# Questions to a nanobody interface on the DUF6922 domain-containing protein

The target is the DUF6922 domain-containing protein from Bacillota, and the binder is a nanobody; residues are numbered sequentially along each chain.

Target sequence: MKKTIPERFKIYFWDVNIDEIDLEKHKRFVIERILNYGDHQALFWLKENYDETMIKEAVKKSRNLTRKTARFWQAYFNLSEEEMRCFTKF

Starting design, the first reference: EVQLVESGGGLVQAGGSLRLFCAASGFTIGDYDVAWLRQAPGKRREWVALILIGGTTYYADSVKDRFTISRDNAKNTVSLQMNSLKPEDTAIYFCARQRGPGGALWGQGTQVTVSS

Structure prediction before any mutation:
């Protein structure tokens, strides 16, 4: 049985066809969206579905994080700017 | 004040093309995820395309390979190139900015009508 996004968090995914989101196939998108816009309960749910290594990898490799989100998780994971694609130039 | 304004809609024959524009004022459009949605008469609003802050794009299956979302940060716009239009593409097209809980910012919409 595949897990789906809980009803209370569907408000973060209003701009896609939520029934087509697969938590494995679209994991980067789900992580990015919750890190950018989710509350503490959404973050707790995220950590139940993706281990810290997956979340850290998304933080390092994503270019889709807001500035606020990128800075928060940079501090949380003790990362340099050079380790994060949100802060490196193209 | 912040707003989004859609333009570029019109009447076009099946098989034709249109380009829609979503212009932002009062904020920098590249700082947000931006989507196009559409609503046909009597139907629920449906998602069409999404462009993320970093430029990643996603498309609904019904428009994949026919529509292209893009962003022009210099003009502070997002656009939707629509090719190979079909009568079922007839709808009011809206752009919207993601803000998290508390809702999106929406434009007023632009009508696209595709005749057979």
């Amino acid at each position: 049985m595949k897990k789906t996004i809980p009803e209370r968090f569907k408000i973060y995914f209003w701009d896609v066809n939520i029934d087509e989101i697969d938590l494995e196939k679209h994991k980067r998108f789900v992580i990015e969206r919750i890190l950018n816009y989710g509350d503490h309960q959404a973050l707790f749910w995220l950590k139940e579905n993706y281990d810290e290594t997956m979340i850290k990898e998304a933080v390092k490799k994503s270019r889709n994080l807001t500035r606020k989100t990128a800075r928060f998780w940079q501090a949380y994971f003790n990362l340099s700017e050079e380790e994060m694609r949100c802060f490196t130039k193209f | 004040e912040v707003q989004l304004v859609e333009s570029g809609g019109g009447l076009v024959q099946a098989g034709g093309s249109l380009r829609l524009f979503c212009a932002a004022s009062g904020f920098t459009i590249g700082d947000y995820d931006v989507a196009w949605l559409r609503q046909a008469p009597g139907k629920r609003r449906e998602w069409v395309a999404l462009i993320l802050i970093g430029g990643t794009t996603y498309y609904a299956d019904s428009v994949k390979d026919r529509f292209t979302i893009s962003r022009d940060n210099a003009k502070n716009t997002v656009s939707l190139q629509m090719n190979s239009l079909k009568p079922e593409d007839t709808a009011i097209y809206f752009c919207a900015r993601q803000r998290g809980p508390g809702g999106a910012l929406w434009g007023q919409g632009t009508q696209v009508t595709v005749s057979s």

Every structure and every effect on binding described here is computed by a prediction model, so treat each as a reasonable guess and not as a measurement.

## The second and third CDR loops, near Phe29 and Trp14

What happens with L50K/I53S/R97N? In the reference, the binder's Leu50 and Ile53, both in CDR2, pack on the target's Phe29 and Thr66. Arg97, in CDR3, only grazes the target's Trp14.

Prediction: affinity falls sharply, and the reference stays as it is. The model cannot place this variant with confidence, so there are no new contacts to read. A charged lysine probably suits the aromatic Phe29 poorly, but three mutations came together and none can be singled out.

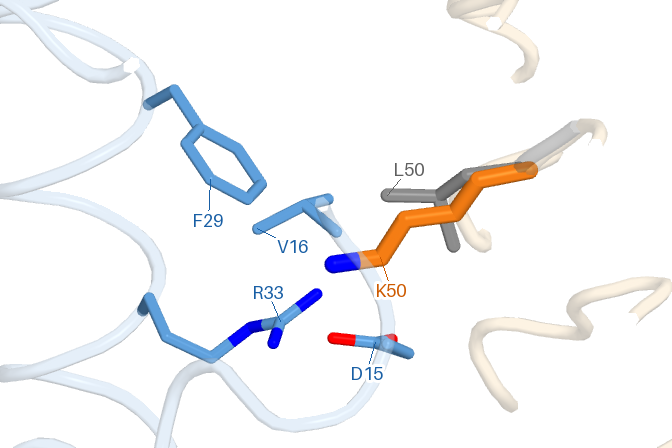
Close-up of L50K laid onto the earlier design's pose, with the old side chain gray, the new one orange and the target's Asp15, Val16, Phe29 and Arg33 blue. Throughout, dashed lines are the polar contacts of just the one model drawn; only those that persist from model to model count as bonds in the text.

Now take Y58W/R97M/Q98V. Which contacts are at stake? The binder's Tyr58, in CDR2, packs on the target's Phe29. In CDR3, Arg97 lightly touches Trp14, while Gln98 hydrogen-bonds to Trp14 and to the backbone of Tyr12, and packs on Trp14, Arg33 and Tyr37.

Prediction: the variant is expected to diminish binding by a wide margin. Its pose is uncertain. Valine cannot form the side-chain hydrogen bonds that glutamine makes, which may be part of the loss, though the other two mutations share the suspicion.

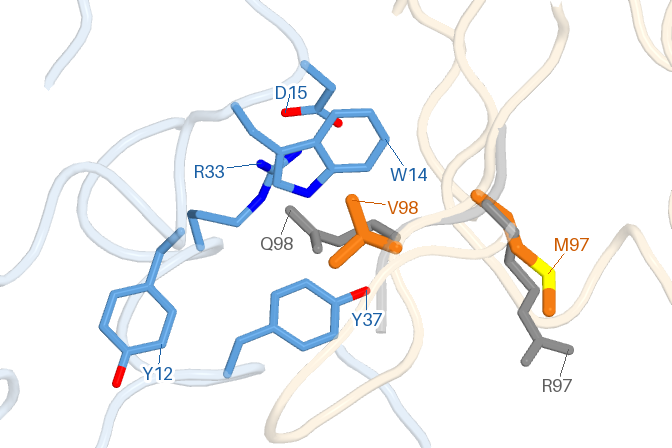
Close-up of Q98V and R97M laid onto the earlier design's pose, with the target's Tyr12, Trp14, Asp15, Arg33 and Tyr37.

Could L52I/Y58S/G100Y do better? The binder's Leu52, in CDR2, packs on the target's Phe29 and Asn64, and Tyr58 covers Phe29 too. Gly100, in CDR3, makes only slight contact with Tyr37.

Prediction: the complex is strongly destabilized, and no reliable pose emerges. Serine is small and polar, so it likely gives Phe29 less cover than tyrosine did. How much each mutation contributes remains open.

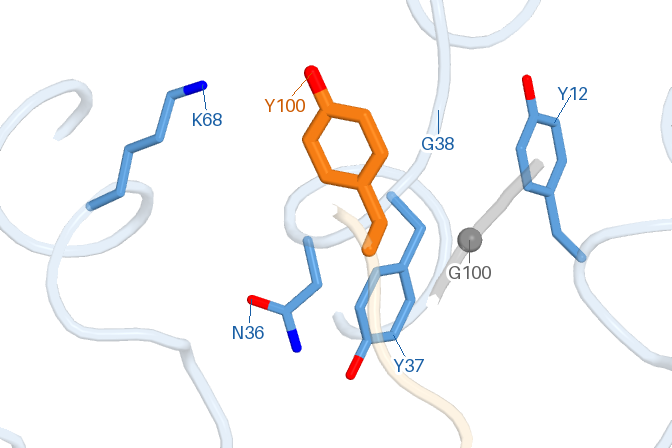
Close-up of G100Y laid onto the earlier design's pose, with the target's Tyr12, Asn36, Tyr37, Gly38 and Lys68.

## The third loop at Tyr37, and Gly54 beside Asn64

What if Gly100 changes alone, as G100T? The glycine has no side chain and hardly meets the target's Tyr37.

Prediction: affinity decreases, plainly but less drastically than in the variants so far. Thr100 finds no steady contact of its own. The binder's Ala35 now packs on Trp14, and Gly103 gains a backbone-to-backbone hydrogen bond with Ile11. In exchange, Gln98 loses its hydrogen bond to the backbone of Tyr12, and Trp47 no longer packs on Asn17. The added bulk may disturb the neighbouring contacts.

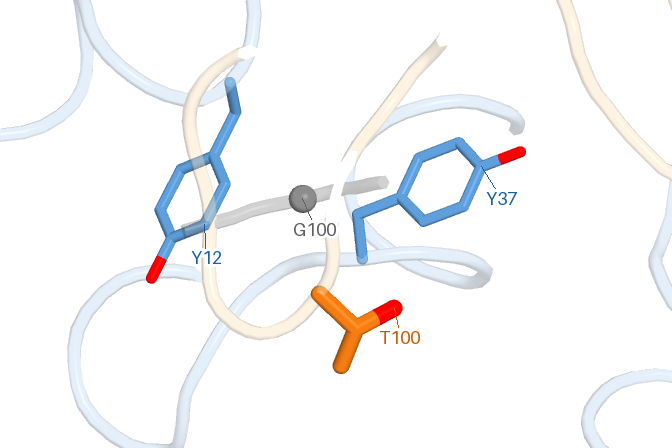
Close-up of G100T, with the target's Tyr12 and Tyr37.

Does G54L/Y58I/R97K help? The binder's Gly54, in CDR2, uses its backbone to hydrogen-bond with the target's Asn64. Tyr58 packs on Phe29, and Arg97 skims Trp14.

Prediction: binding is expected to drop heavily, with the pose left unresolved. Leucine adds bulk where glycine had none, which may crowd the spot beside Asn64. The variant does not separate that effect from the other two mutations.

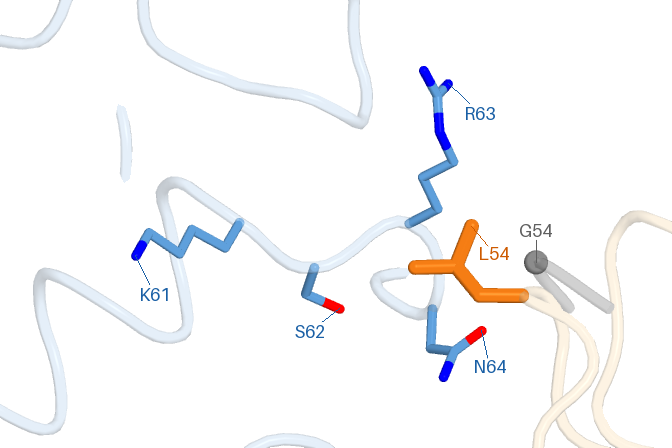
Close-up of G54L, with the target's Lys61, Ser62, Arg63 and Asn64.

And Y58N/R97V/G100D? The same Tyr58 contact with the target's Phe29 is in play, along with the faint touches of Arg97 on Trp14 and of Gly100 on Tyr37.

Prediction: the variant is predicted to destabilize the complex by a large margin, and its interface cannot be read. Asparagine is polar and lacks an aromatic ring, so it is probably a weaker partner for Phe29. Again, the mutations are not isolated.

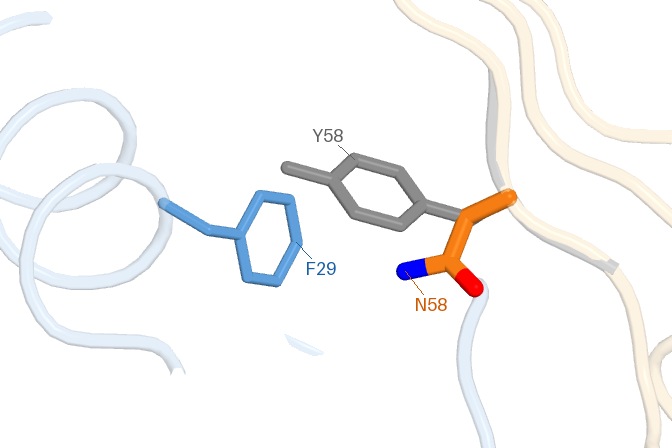
Close-up of Y58N laid onto the earlier design's pose, with the target's Phe29.

## Position 98, in the third loop

What does Q98Y do by itself? The binder's Gln98 hydrogen-bonds to the target's Trp14 and to the backbone of Tyr12, and it packs on Trp14, Arg33 and Tyr37.

Prediction: affinity falls steeply, and this time a single mutation is responsible. The model gives no trustworthy pose. A bulky, rigid ring is probably a poor replacement for a slim, flexible polar chain here.

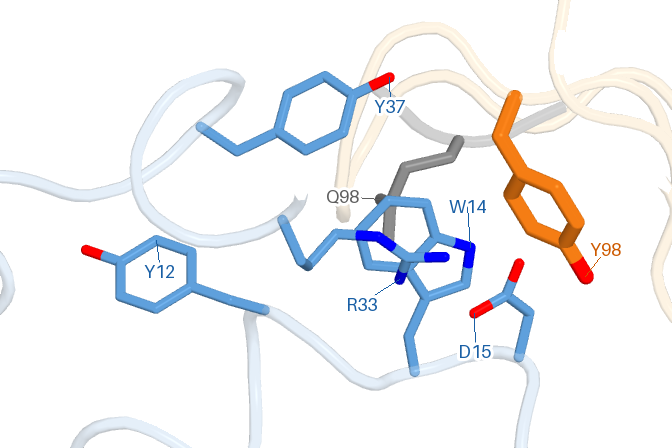
Close-up of Q98Y, with the target's Tyr12, Trp14, Asp15, Arg33 and Tyr37.

What about I53L/Q98R/G103S? Gln98 has the contacts just described, Ile53 packs on the target's Thr66, and Gly103, in CDR3, has no steady contact.

Prediction: the variant is expected to boost binding, so all three mutations enter the new reference. Leu53 now packs on Asn64. Arg98 keeps the hydrogen bond to the backbone of Tyr12 and the packing on Trp14 and Tyr37, but sits near the like-charged Arg33. Ser103 still touches nothing steadily, and Pro101 loses its packing on Tyr12. Arginine is long, flexible and polar, which may suit the site, yet the contacts do not clearly explain the gain or assign it to one mutation.

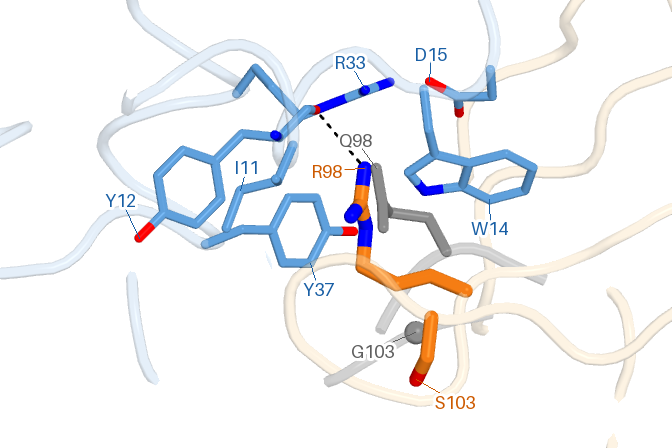
Close-up of Q98R and G103S, with the target's Ile11, Tyr12, Trp14, Asp15, Arg33 and Tyr37.

## Asp33 in the first loop, and the second loop around it

Can D33Y be tolerated? In the new reference, the binder's Asp33, in CDR1, forms a salt bridge with the target's Arg33 and a hydrogen bond to Tyr37, though it also lies near the like-charged Asp15.

Prediction: binding is strongly diminished by this one mutation, and the pose is not dependable. Tyrosine has no negative charge to pair with Arg33, which is the likely reason.

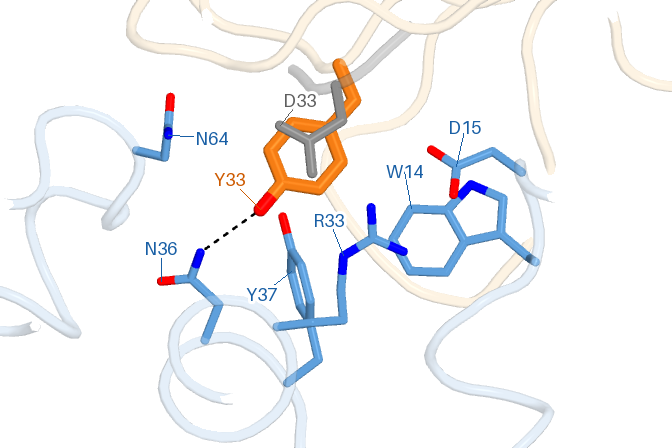
Close-up of D33Y, with the target's Trp14, Asp15, Arg33, Asn36, Tyr37 and Asn64.

How does L53I/G54L/R98K fare? The binder's Leu53 packs on the target's Asn64, and Gly54 holds the same residue through its backbone. Arg98 bonds to the backbone of Tyr12 and packs on Trp14 and Tyr37.

Prediction: affinity is much lower, and no contacts can be trusted. Lysine keeps the positive charge of arginine, so charge alone does not account for the result. Bulk at position 54 is one possible cause among three mutations.

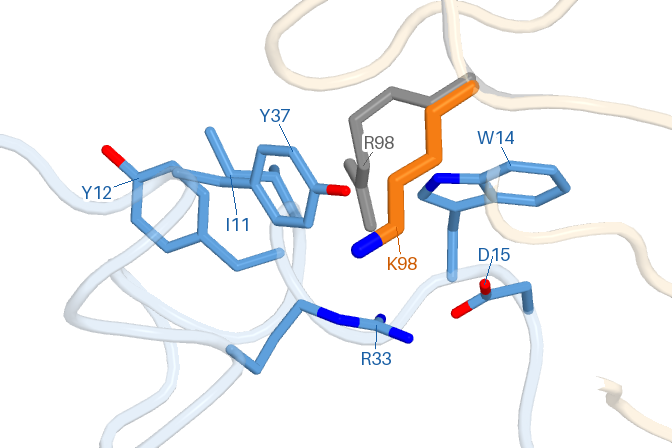
Close-up of R98K laid onto the earlier design's pose, with the target's Ile11, Tyr12, Trp14, Asp15, Arg33 and Tyr37.

What of D33T/Y58W/Y59F? Asp33 pairs with the target's Arg33, Tyr58 packs on Phe29, and Tyr59, also in CDR2, just brushes Glu20.

Prediction: the complex is destabilized severely, without a convincing pose. Threonine, like tyrosine before it, cannot supply the negative charge that faces Arg33. That probably matters, though the two ring mutations may add to the loss.

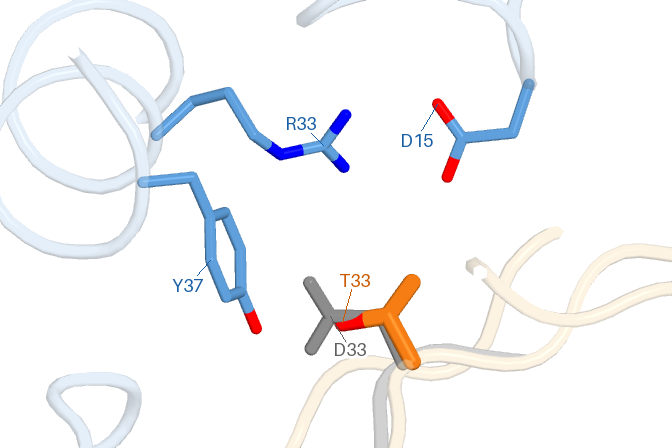
Close-up of D33T, with the target's Asp15, Arg33 and Tyr37.

Is L52R/L53I/R98Q an improvement? The binder's Leu52 packs on the target's Phe29 and Asn64, Leu53 packs on Asn64, and Arg98 reaches Tyr12, Trp14 and Tyr37.

Prediction: affinity decreases greatly, and the model settles on no clear arrangement. Two of these mutations restore starting residues, while L52R puts a charge where an oily side chain met Phe29. That swap is a reasonable suspect, but not an isolated one.

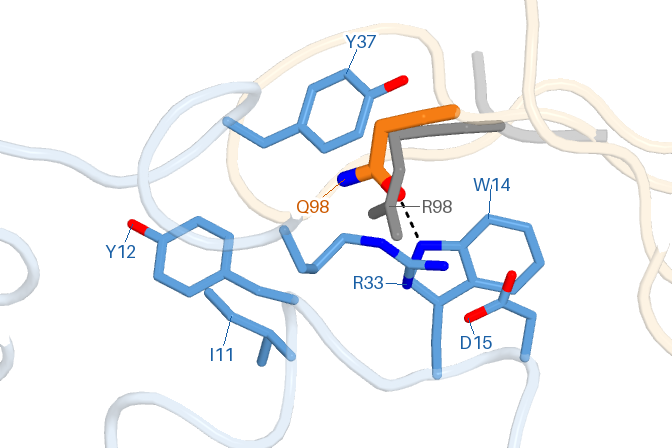
Close-up of R98Q, with the target's Ile11, Tyr12, Trp14, Asp15, Arg33 and Tyr37.

Next, G54D/Y58D/A96V: what do two new acids and a slightly larger CDR3 residue do? Gly54 bonds to the target's Asn64 through its backbone, Tyr58 packs on Phe29, and Ala96 packs on Trp14.

Prediction: a large loss of binding, with no pose firm enough to interpret. A charged aspartate is likely a poor match for Phe29, but the blame cannot be divided.

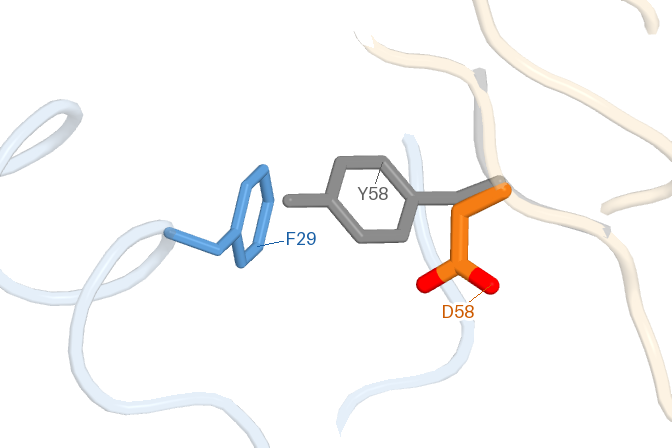
Close-up of Y58D laid onto the earlier design's pose, with the target's Phe29.

## The Asn64 edge and the Phe29 contact

What if only position 53 changes, as L53E? The binder's Leu53 packs on the target's Asn64.

Prediction: this single mutation is expected to weaken binding greatly, and the pose is lost with it. Glutamate swaps an oily side chain for a charged one, which probably costs packing at this edge.

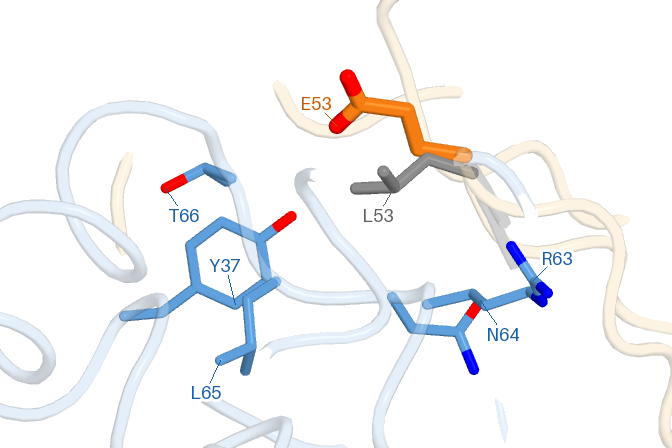
Close-up of L53E, with the target's Tyr37, Arg63, Asn64, Leu65 and Thr66.

Does T56N/Y58L/R98G work? Thr56, in CDR2, hydrogen-bonds to the target's Asn64, Tyr58 packs on Phe29, and Arg98 makes its contacts with Tyr12, Trp14 and Tyr37.

Prediction: affinity falls far below the reference, although many contacts can still be seen. Asn56 keeps the bond to Asn64, and Leu58 still packs on Phe29. Gly98 scarcely meets Trp14 and Tyr37, Asp33 loses its bond to Tyr37, and Trp106 leaves Trp14, while Pro101 gains packing on Ile11 and Tyr12. Losing the long side chain at 98 is a plausible cause, not a proven one.

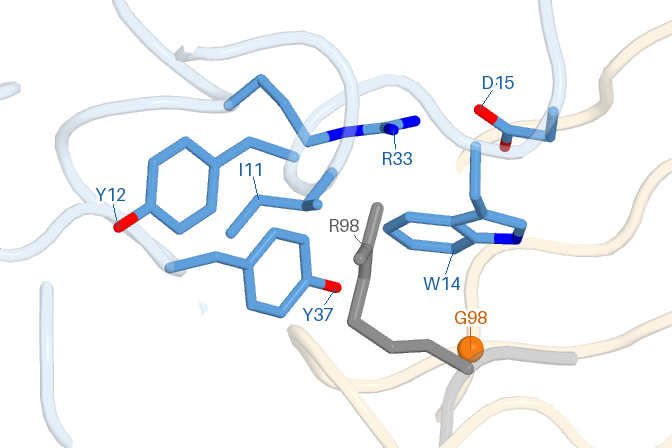
Close-up of R98G, with the target's Ile11, Tyr12, Trp14, Asp15, Arg33 and Tyr37.

Would L52T/L53S/T56S be accepted? The two leucines pack on the target's Asn64, Leu52 also covers Phe29, and Thr56 hydrogen-bonds to Asn64.

Prediction: the variant is strongly destabilizing, and its pose is unclear. Smaller, more polar side chains at 52 and 53 likely offer less packing, but the three changes cannot be told apart.

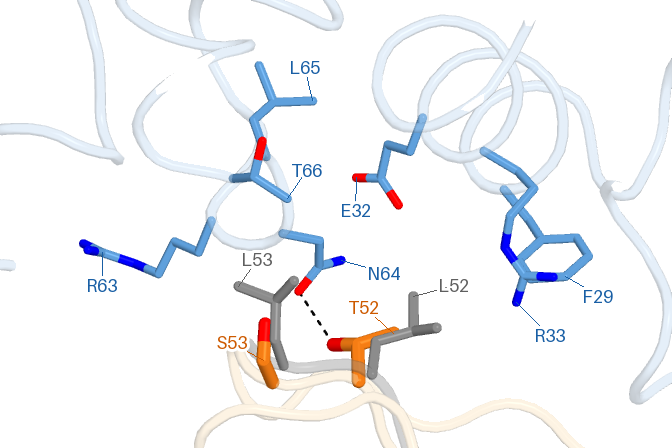
Close-up of L52T and L53S, with the target's Phe29, Glu32, Arg33, Arg63, Asn64, Leu65 and Thr66.

Finally, what does Y58L do alone? The binder's Tyr58 packs on the target's Phe29.

Prediction: affinity rises, and Y58L joins the reference. Leu58 still packs on Phe29. Asp61 gains a backbone hydrogen bond to Glu20, while Lys64 comes near the like-charged Lys25. An oily leucine plausibly suits Phe29, though the contacts do not fully explain the gain.

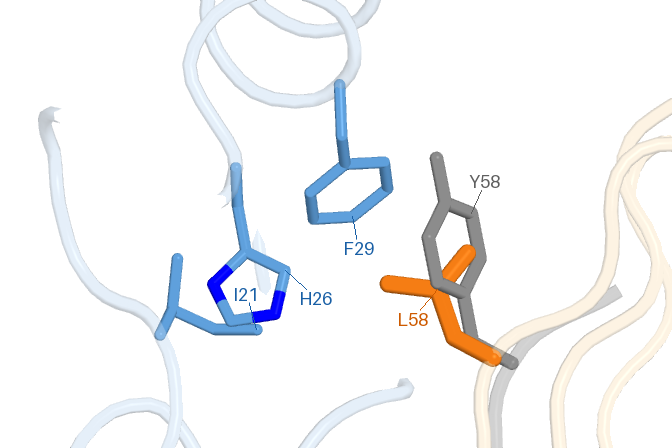
Close-up of Y58L, with the target's Ile21, His26 and Phe29.

This last variant is the best overall, carrying I53L/Q98R/G103S/Y58L, and it is predicted to bind far better than the starting design.

Final design: EVQLVESGGGLVQAGGSLRLFCAASGFTIGDYDVAWLRQAPGKRREWVALILLGGTTLYADSVKDRFTISRDNAKNTVSLQMNSLKPEDTAIYFCARRRGPGSALWGQGTQVTVSS

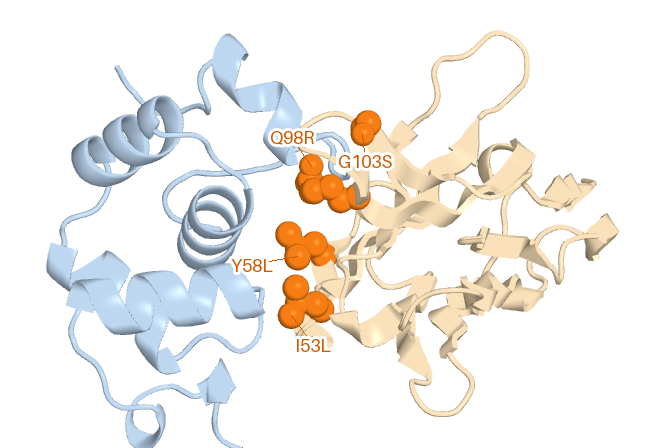
The whole final complex, with the target pale blue, the binder pale orange and the side chains that differ from the start as orange spheres.

## What this target wants from a binder

The predictions favor a negative charge at binder position 33, facing the target's Arg33: tyrosine alone costs a great deal, and threonine fails in company. At 98 they favor a long, flexible, polar side chain. Arginine appears in the better design, where it also forms a salt bridge with Asp15, whereas valine, tyrosine and glycine all accompany large losses. Lysine and the return to glutamine were tried only alongside other mutations, so they remain unsettled.

Around Phe29, oily side chains at 50, 52 and 58 look best. Leucine at 58 is the clearest case, since it helps alone; the polar, charged and tryptophan replacements there all failed, but only in combinations. Leucine also suits 53, where glutamate alone is costly.

Glycine at 54 and threonine at 56 both serve Asn64, and no variant that changes either one improves. Glycine at 100 is best kept small, as threonine alone weakens binding. At Trp14, alanine at 96 is worth keeping, though the evidence is thin.

The things to avoid, then, are charge against Phe29, loss of the acid at 33, and bulk at the glycines of 54 and 100, with the case at 54 resting on combined mutations only.